Biochemist: What is the starting design, and how does it sit on its target? These are the sequences.

The target, a bacterial DUF86 domain-containing protein: MNYDTFKLIHSELIMSVQYIEQDLKLIYSILKSGKFYDNYSDVGNFPLGKLLKSLHELDQELGYSKIKEKDYDLLNQIRELRNYWCHQCYIDFHYIEDSQEHENAFQKVADRLHEDELRVYELQQKIEKLRKNIERKHRHKK

The starting minibinder, 63 residues long: MSYADSPAYTRRIAHLLRRYRDLPEIVLDLFEYASPQIRNERAVRALRRLVRRLLREARRRRR

Here is the predicted structure of the unmutated complex.
Amino acid sequence: MNYDTFKLIHSELIMSVQYIEQDLKLIYSILKSGKFYDNYSDVGNFPLGKLLKSLHELDQELGYSKIKEKDYDLLNQIRELRNYWCHQCYIDFHYIEDSQEHENAFQKVADRLHEDELRVYELQQKIEKLRKNIERKHRHKK
Amino acid sequence: MSYADSPAYTRRIAHLLRRYRDLPEIVLDLFEYASPQIRNERAVRALRRLVRRLLREARRRRR
């Protein structure tokens, strides 16, 4: 993988993470009792961890989980994954002076990016489908 | 992670190739990176055919 392709795939991963976080906020806001905009305002500034805890508790309160426990586990892992791809990924190879060591480190990060991007994309697709289903079932909510 | 037999992996690669169809160097690099990781030879041939079509279409757009 070359550096230009890496930057584009990195952008795809970041996009997918943002879409997951937004869809989780929408899901919570629709499922939570009360007015949609009040609920959305309540969670708008939540870190992902707090949002997931709140949504998990809501799922349990409703008596039927809309999100499987293993999907919550993966969503919680997205928090650590997001920290790496936002704050560390370029640092892991940028400052290496030896050209062969630099290339080896870059390709190791690129391989991880490729794996993580697929995992995040698949989860994003699943969460998007769930959000759309919930929107249809609750289209009367104001 | 082993995704050599995953149809989801092949579908994601095809999606990305189409998304970056106006960037021939990215299309080629992504295909060359991904294709050795796909065990299904029919899937690799299908992706190669897609890449060739996208590159032909890119040449036409530049003329």

Structural biologist: The structures here are computed, so every effect on binding is a prediction rather than a measurement. In the binder's first helix, Arg12, Leu16, Arg19 and Tyr20 gather around target Glu12, while binder Tyr9 and the loop residue Tyr3 lie against target His114 and Leu118. The second helix sets Ile26 and Asp29 against the start of the target chain, and its Tyr33 reaches target Met1, Asp111 and His114.

Biochemist: Give a verdict on Arg12→Lys in the binder: is predicted binding tighter, looser, or the same?

Structural biologist: Far looser, the prediction says. Arginine forms salt bridges with target Glu12 and Glu117 and rests against Leu118 and Tyr121. With lysine, the binder cannot be placed reliably. The charge is unchanged, so arginine's broad guanidinium group probably matters for engaging both acids.

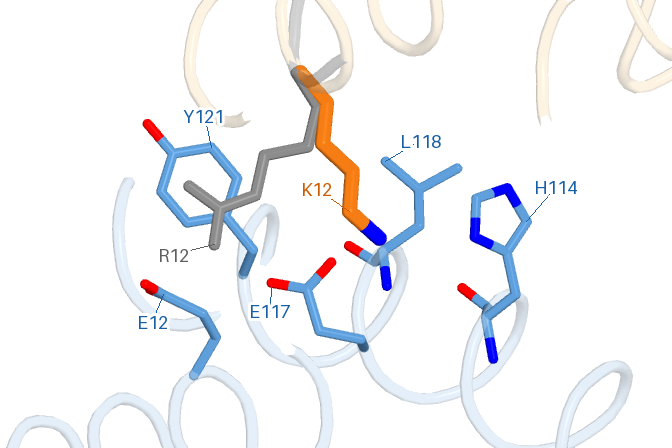
Arg12→Lys overlaid on the earlier pose, with the old side chain gray, the new one orange, and target residues including Glu12 and Glu117 blue. Each close-up shows one of several predicted models, with close polar atoms joined by dashes; a bond that most other predictions lack is treated as absent in the text.

Biochemist: Weaker or stronger: the design with Tyr20→Glu?

Structural biologist: Much weaker, as modelled. Tyrosine lies against target Leu8 and Glu12 and hydrogen-bonds to the latter, whereas the mutant has no convincing bound position. Removing the ring and putting an acid beside another acid are both plausible costs.

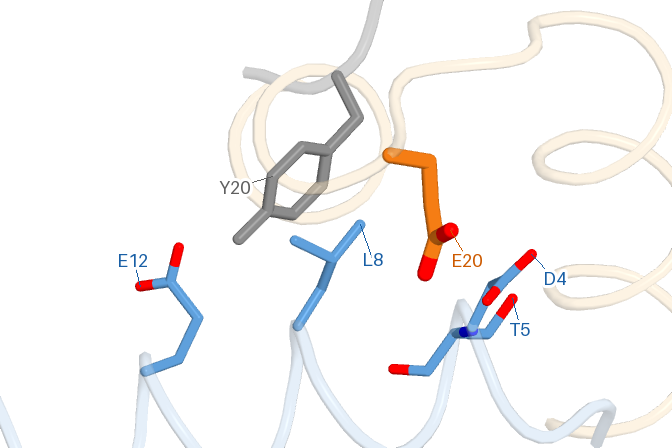
Tyr20→Glu superimposed on the earlier pose, beside target Leu8 and Glu12.

Biochemist: Is Leu16→Tyr expected to bind less well than the running best?

Structural biologist: Yes, weaker binding is predicted. Leucine touches target Glu12; tyrosine also reaches Ile9 and hydrogen-bonds to Glu117. However, binder Arg12 loses its salt bridge to target Glu12, so the larger ring may gain contacts at a neighbour's expense.

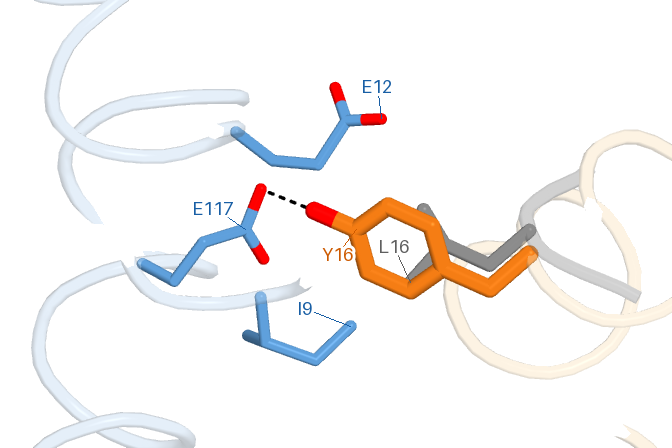
Leu16→Tyr among target Ile9, Glu12 and Glu117.

Biochemist: Your verdict on Arg12→Ile: tighter, looser, or the same?

Structural biologist: Predicted binding is far looser, and no dependable pose emerges. Isoleucine is hydrophobic but cannot form arginine's salt bridges to target Glu12 and Glu117. Together with lysine, it suggests that neither charge nor hydrophobicity alone is enough here.

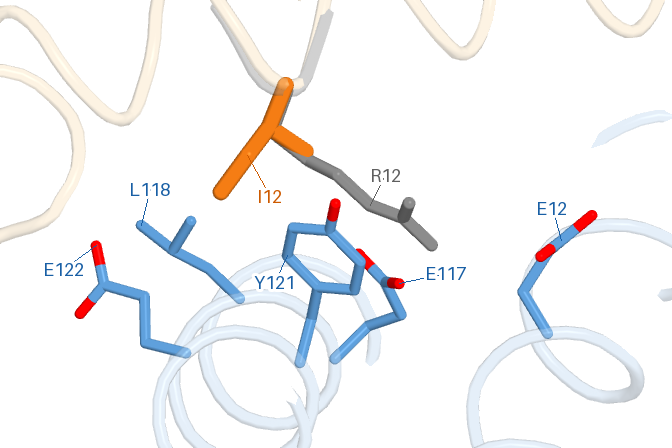
Arg12→Ile laid onto the earlier pose, near target Glu12, Glu117, Leu118 and Tyr121.

Biochemist: Is the design with Gln37→Arg weaker or stronger?

Structural biologist: Stronger in the prediction, and it becomes the running best. This second-helix glutamine only grazes target His114, while arginine forms a salt bridge with target Asp111. Binder Tyr9 stops packing against target His114, but the change is favorable overall.

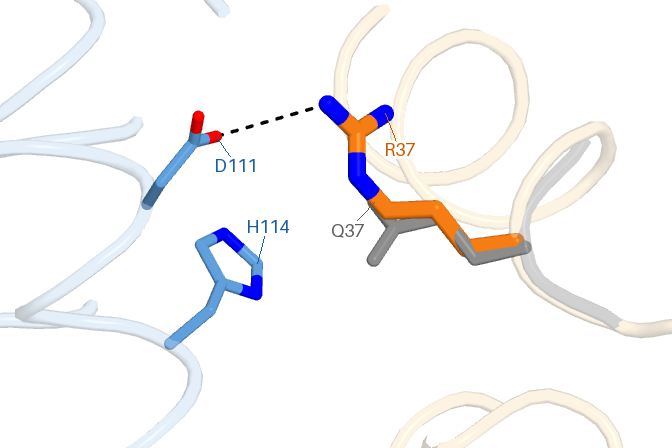
Gln37→Arg beside target Asp111 and His114.

Biochemist: Would one expect Arg37→Val to bind less well than that design?

Structural biologist: No, comparable binding is expected, and Arg37 stays. Valine gives up the bridge to target Asp111 and makes no lasting contact. The bridge alone therefore does not explain arginine's advantage over glutamine.

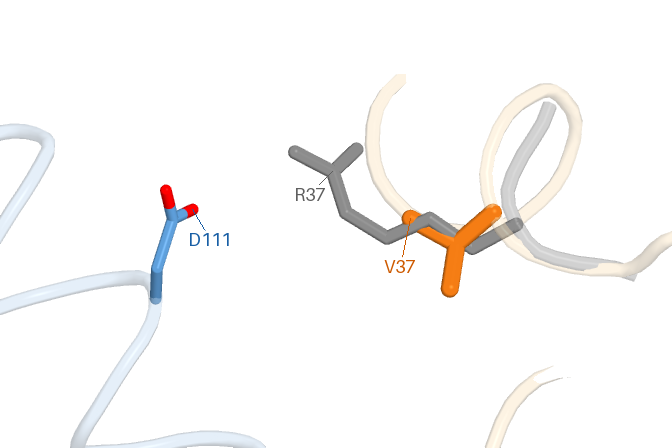
Arg37→Val near target Asp111.

Biochemist: Tighter, looser, or the same with Tyr20→Leu?

Structural biologist: Much looser, by prediction. Leucine only brushes target Leu8 and loses tyrosine's packing and hydrogen bond with Glu12. A new contact between binder Met1 and target Glu115 does not compensate. The site seems to need tyrosine's reach, its hydroxyl, or both.

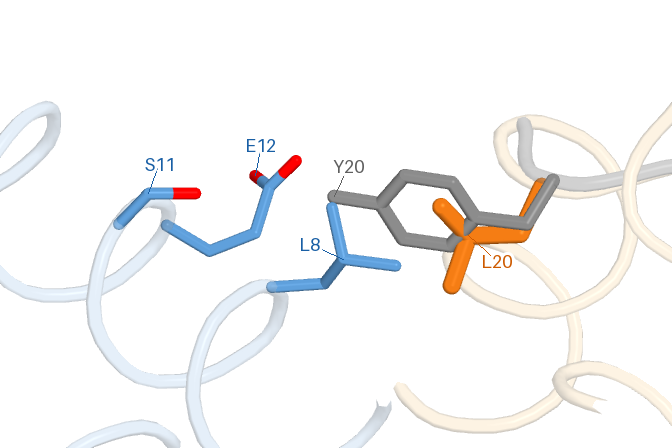
Tyr20→Leu with target Leu8, Ser11 and Glu12.

Biochemist: Weaker or stronger: the binder with Ile26→Tyr?

Structural biologist: Computed binding is weaker. Isoleucine nestles against target Asp4, Thr5 and Leu8. Tyrosine loses the Thr5 contact, although binder Tyr20 gains a hydrogen bond to the backbone of target Leu8. A long, flat ring probably fits this helical surface less snugly.

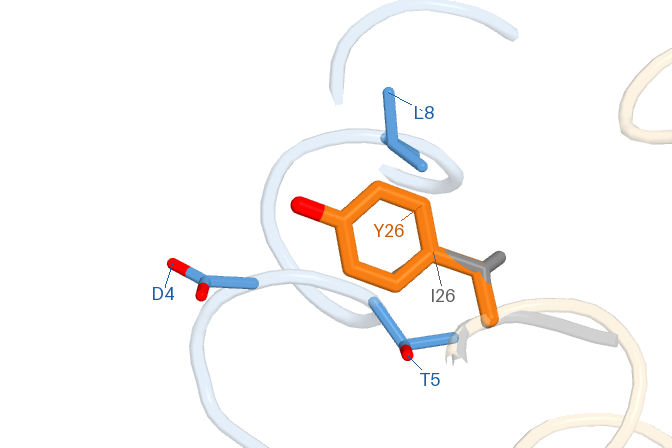
Ile26→Tyr beside target Asp4, Thr5 and Leu8.

Biochemist: Is Arg19→Val predicted to bind less well than the running best?

Structural biologist: No, similar binding is expected, and the running best stands. Arginine packs against target Glu12 and forms a salt bridge with it; valine scarcely reaches it. That bridge looks dispensable, perhaps because binder Arg12 and Tyr20 already engage the same acid.

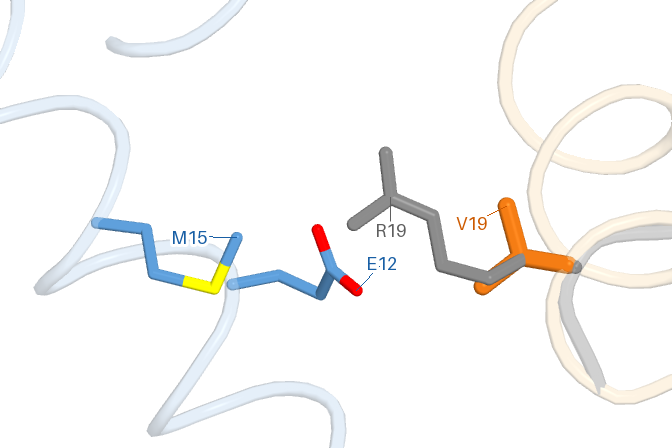
Arg19→Val near target Glu12 and Met15.

Biochemist: What is the verdict on Leu30→Ser?

Structural biologist: Far looser, as computed. Leucine just skims target His114 and serine just skims target Thr5, so the contacts do not explain it. Leucine may support the binder's own helix packing, which a small polar residue would do poorly, but that is conjecture.

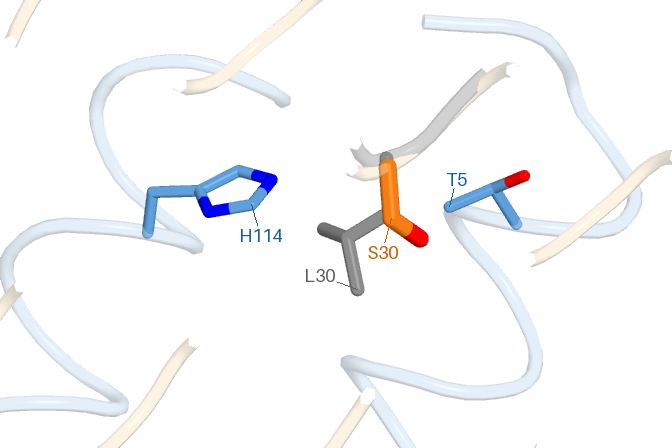
Leu30→Ser with target Thr5 and His114.

Biochemist: Does Asp29→Gln make predicted binding weaker or stronger?

Structural biologist: Much weaker in the model. Aspartate sits against target Met1 and Asn2, hydrogen-bonding to Asn2, its backbone, and Thr5. Glutamine still bonds to Asn2 and Thr5 but loses the backbone bond and the Met1 contact. A short carboxylate probably suits this spot, where a target helix begins and backbone NH groups tend to be exposed.

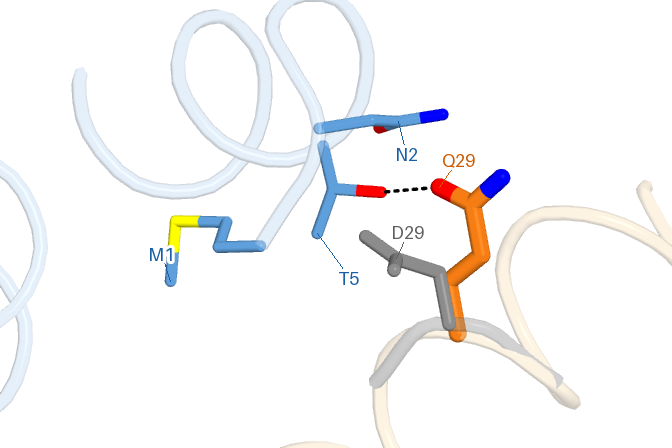
Asp29→Gln beside target Met1, Asn2 and Thr5.

Biochemist: Would Asp29→Leu be expected to bind less well than the running best?

Structural biologist: Yes, far weaker binding is predicted, with no trustworthy placement of the binder. Leucine's side chain cannot make aspartate's hydrogen bonds to target Asn2 and Thr5, which again suggests a need for precise polar pairing.

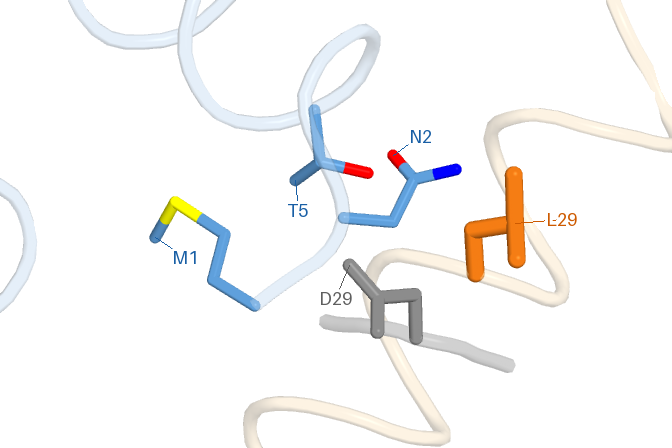
Asp29→Leu with target Met1, Asn2 and Thr5.

Biochemist: Give a verdict on Tyr3→Phe: tighter, looser, or the same?

Structural biologist: Tighter, by prediction, so Phe3 joins Arg37 in the running best. Just before this mutation, the loop tyrosine touches target Glu115 and Leu118; phenylalanine keeps only Glu115. No added contact accounts for the gain. Possibly it helps to shed a hydroxyl that has no hydrogen-bond partner on the target.

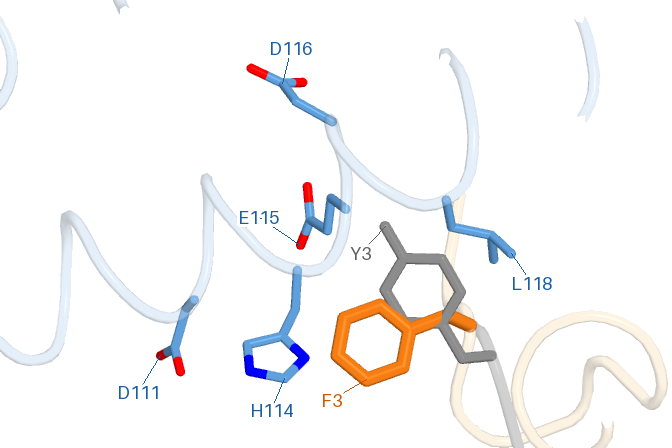
Tyr3→Phe near target His114, Glu115 and Leu118.

Biochemist: Weaker or stronger: the design with His15→Gln?

Structural biologist: Neither, as modelled, and His15 remains. At this first-helix position, both side chains rest against target Tyr121 and hydrogen-bond to it, so an amide seems able to stand in for the imidazole ring.

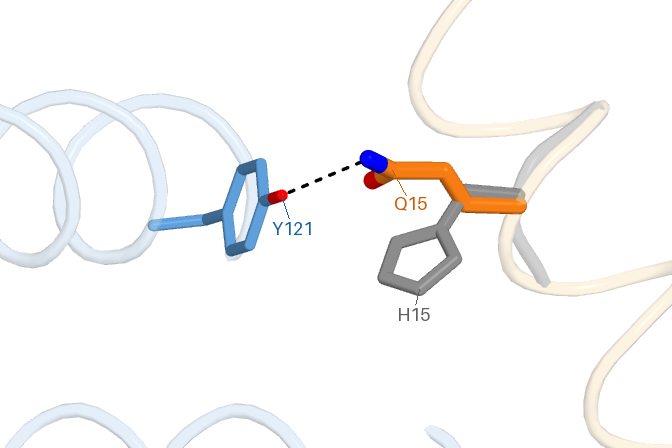
His15→Gln beside target Tyr121.

Biochemist: Would one expect Ile26→Val to bind less well?

Structural biologist: Yes, weaker binding is expected. Valine, one carbon smaller, keeps target Leu8 but loses Asp4 and Thr5. Since the larger tyrosine also falls short, the site appears to select for size and shape.

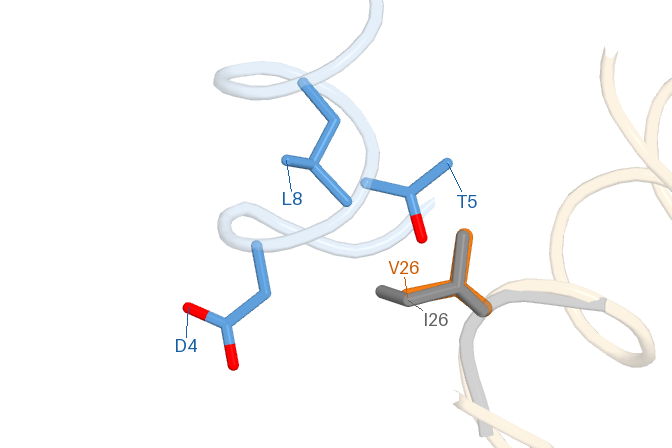
Ile26→Val with target Asp4, Thr5 and Leu8.

Biochemist: Is Leu16→Lys tighter, looser, or the same?

Structural biologist: Looser, the model says. Lysine trades leucine's contact with target Glu12 for packing against Ile9 and a salt bridge to Glu117. Meanwhile, binder His15 loses its hydrogen bond and packing with target Tyr121. As with tyrosine here, reaching target Glu117 may unsettle neighbouring interactions.

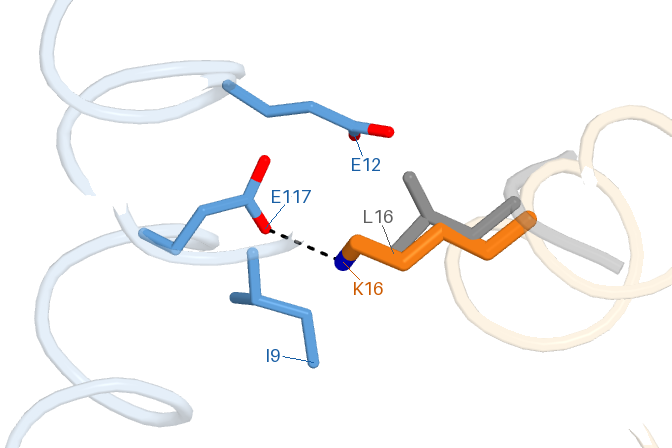
Leu16→Lys among target Ile9, Glu12 and Glu117.

Biochemist: Weaker or stronger with Tyr33→Ser?

Structural biologist: Neither, in the prediction, so Tyr33 stays. Serine keeps target Met1 but loses the contact with His114 and the hydrogen bond to Asp111. Binder His15 also parts from target Tyr121, and binder Asp29 loses a hydrogen bond to target Asn2. Binder Arg37 now leans on target His114, which may partly offset these losses.

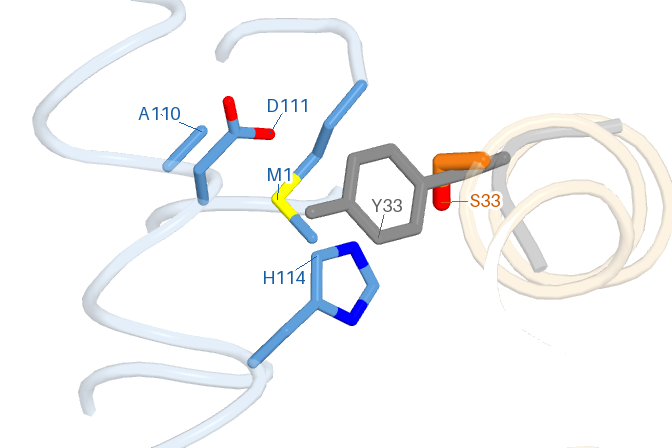
Tyr33→Ser near target Met1, Asp111 and His114.

Biochemist: Is Leu23→Asn expected to bind less well than the running best?

Structural biologist: Yes, weaker binding is predicted. This loop leucine has only glancing contact with target Leu8, and asparagine has no persistent contact. Binder His15 loses target Tyr121, but that also happens with Tyr33→Ser without a clear penalty. The contacts leave the cause open; leucine might help position the binder's helices.

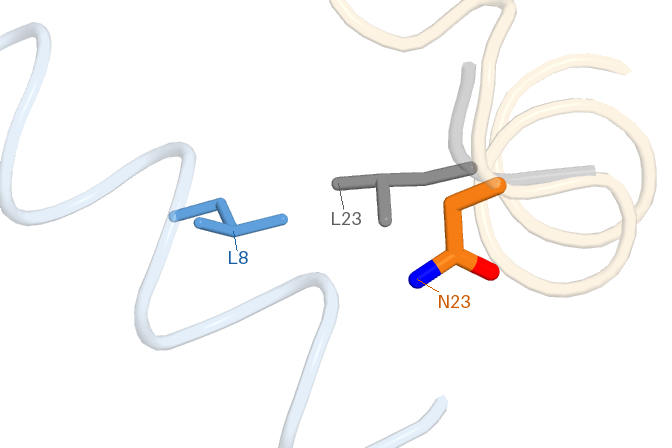
Leu23→Asn beside target Leu8.

Biochemist: Your verdict on Arg19→Lys?

Structural biologist: Predicted binding is about the same, and Arg19 is retained. Lysine preserves both the packing and the salt bridge with target Glu12. The swap that is so costly at binder position 12 is tolerated here, as is valine.

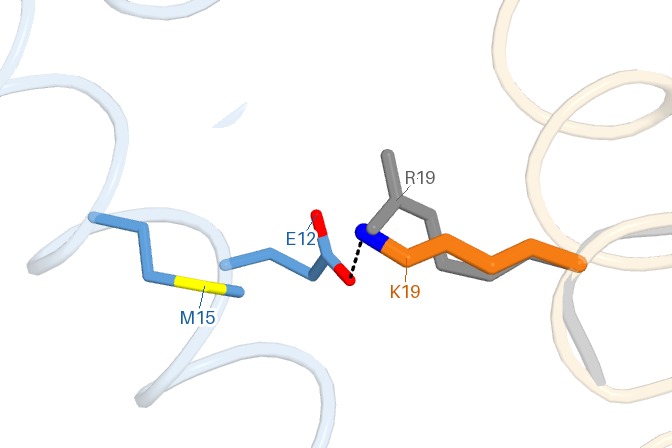
Arg19→Lys with target Glu12 and Met15.

Biochemist: Which design is best overall?

Structural biologist: The one carrying Tyr3→Phe/Gln37→Arg. It is predicted to bind far better than the starting design, and its interface is modelled with confidence.

Its sequence: MSFADSPAYTRRIAHLLRRYRDLPEIVLDLFEYASPRIRNERAVRALRRLVRRLLREARRRRR

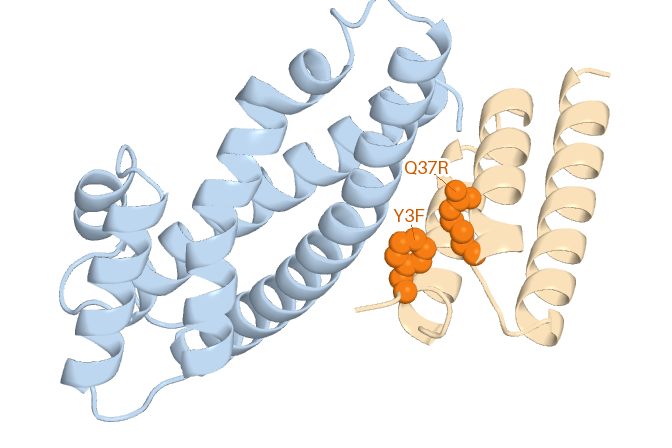
The whole final complex, with the target pale blue, the binder pale orange, and the side chains from Tyr3→Phe/Gln37→Arg as orange spheres.

Biochemist: What does this target want from a binder?

Structural biologist: The predictions favor three anchors on the binder. Arg12 spans target Glu12 and Glu117, Tyr20 offers a ring to target Leu8 and a hydrogen bond to Glu12, and Asp29 brings a short carboxylate to target Asn2 and Thr5. Every replacement tried at these positions is heavily penalized, even lysine for arginine.

Around those anchors, the predictions favor aliphatic side chains of matching size: binder Leu16 and Ile26 at the interface, along with Leu23 and especially Leu30, despite their faint contact with the target. Phenylalanine is preferred to tyrosine at binder position 3, and arginine to glutamine at 37, where valine does about as well. Positions 15, 19 and 33 tolerate the mutations tried.

The predictions argue against an acid at binder position 20, polar replacements for Leu23 or Leu30, and enlarging or trimming Ile26. They also discourage long side chains at position 16, where a new hydrogen bond or salt bridge comes with the loss of a neighbour's contacts.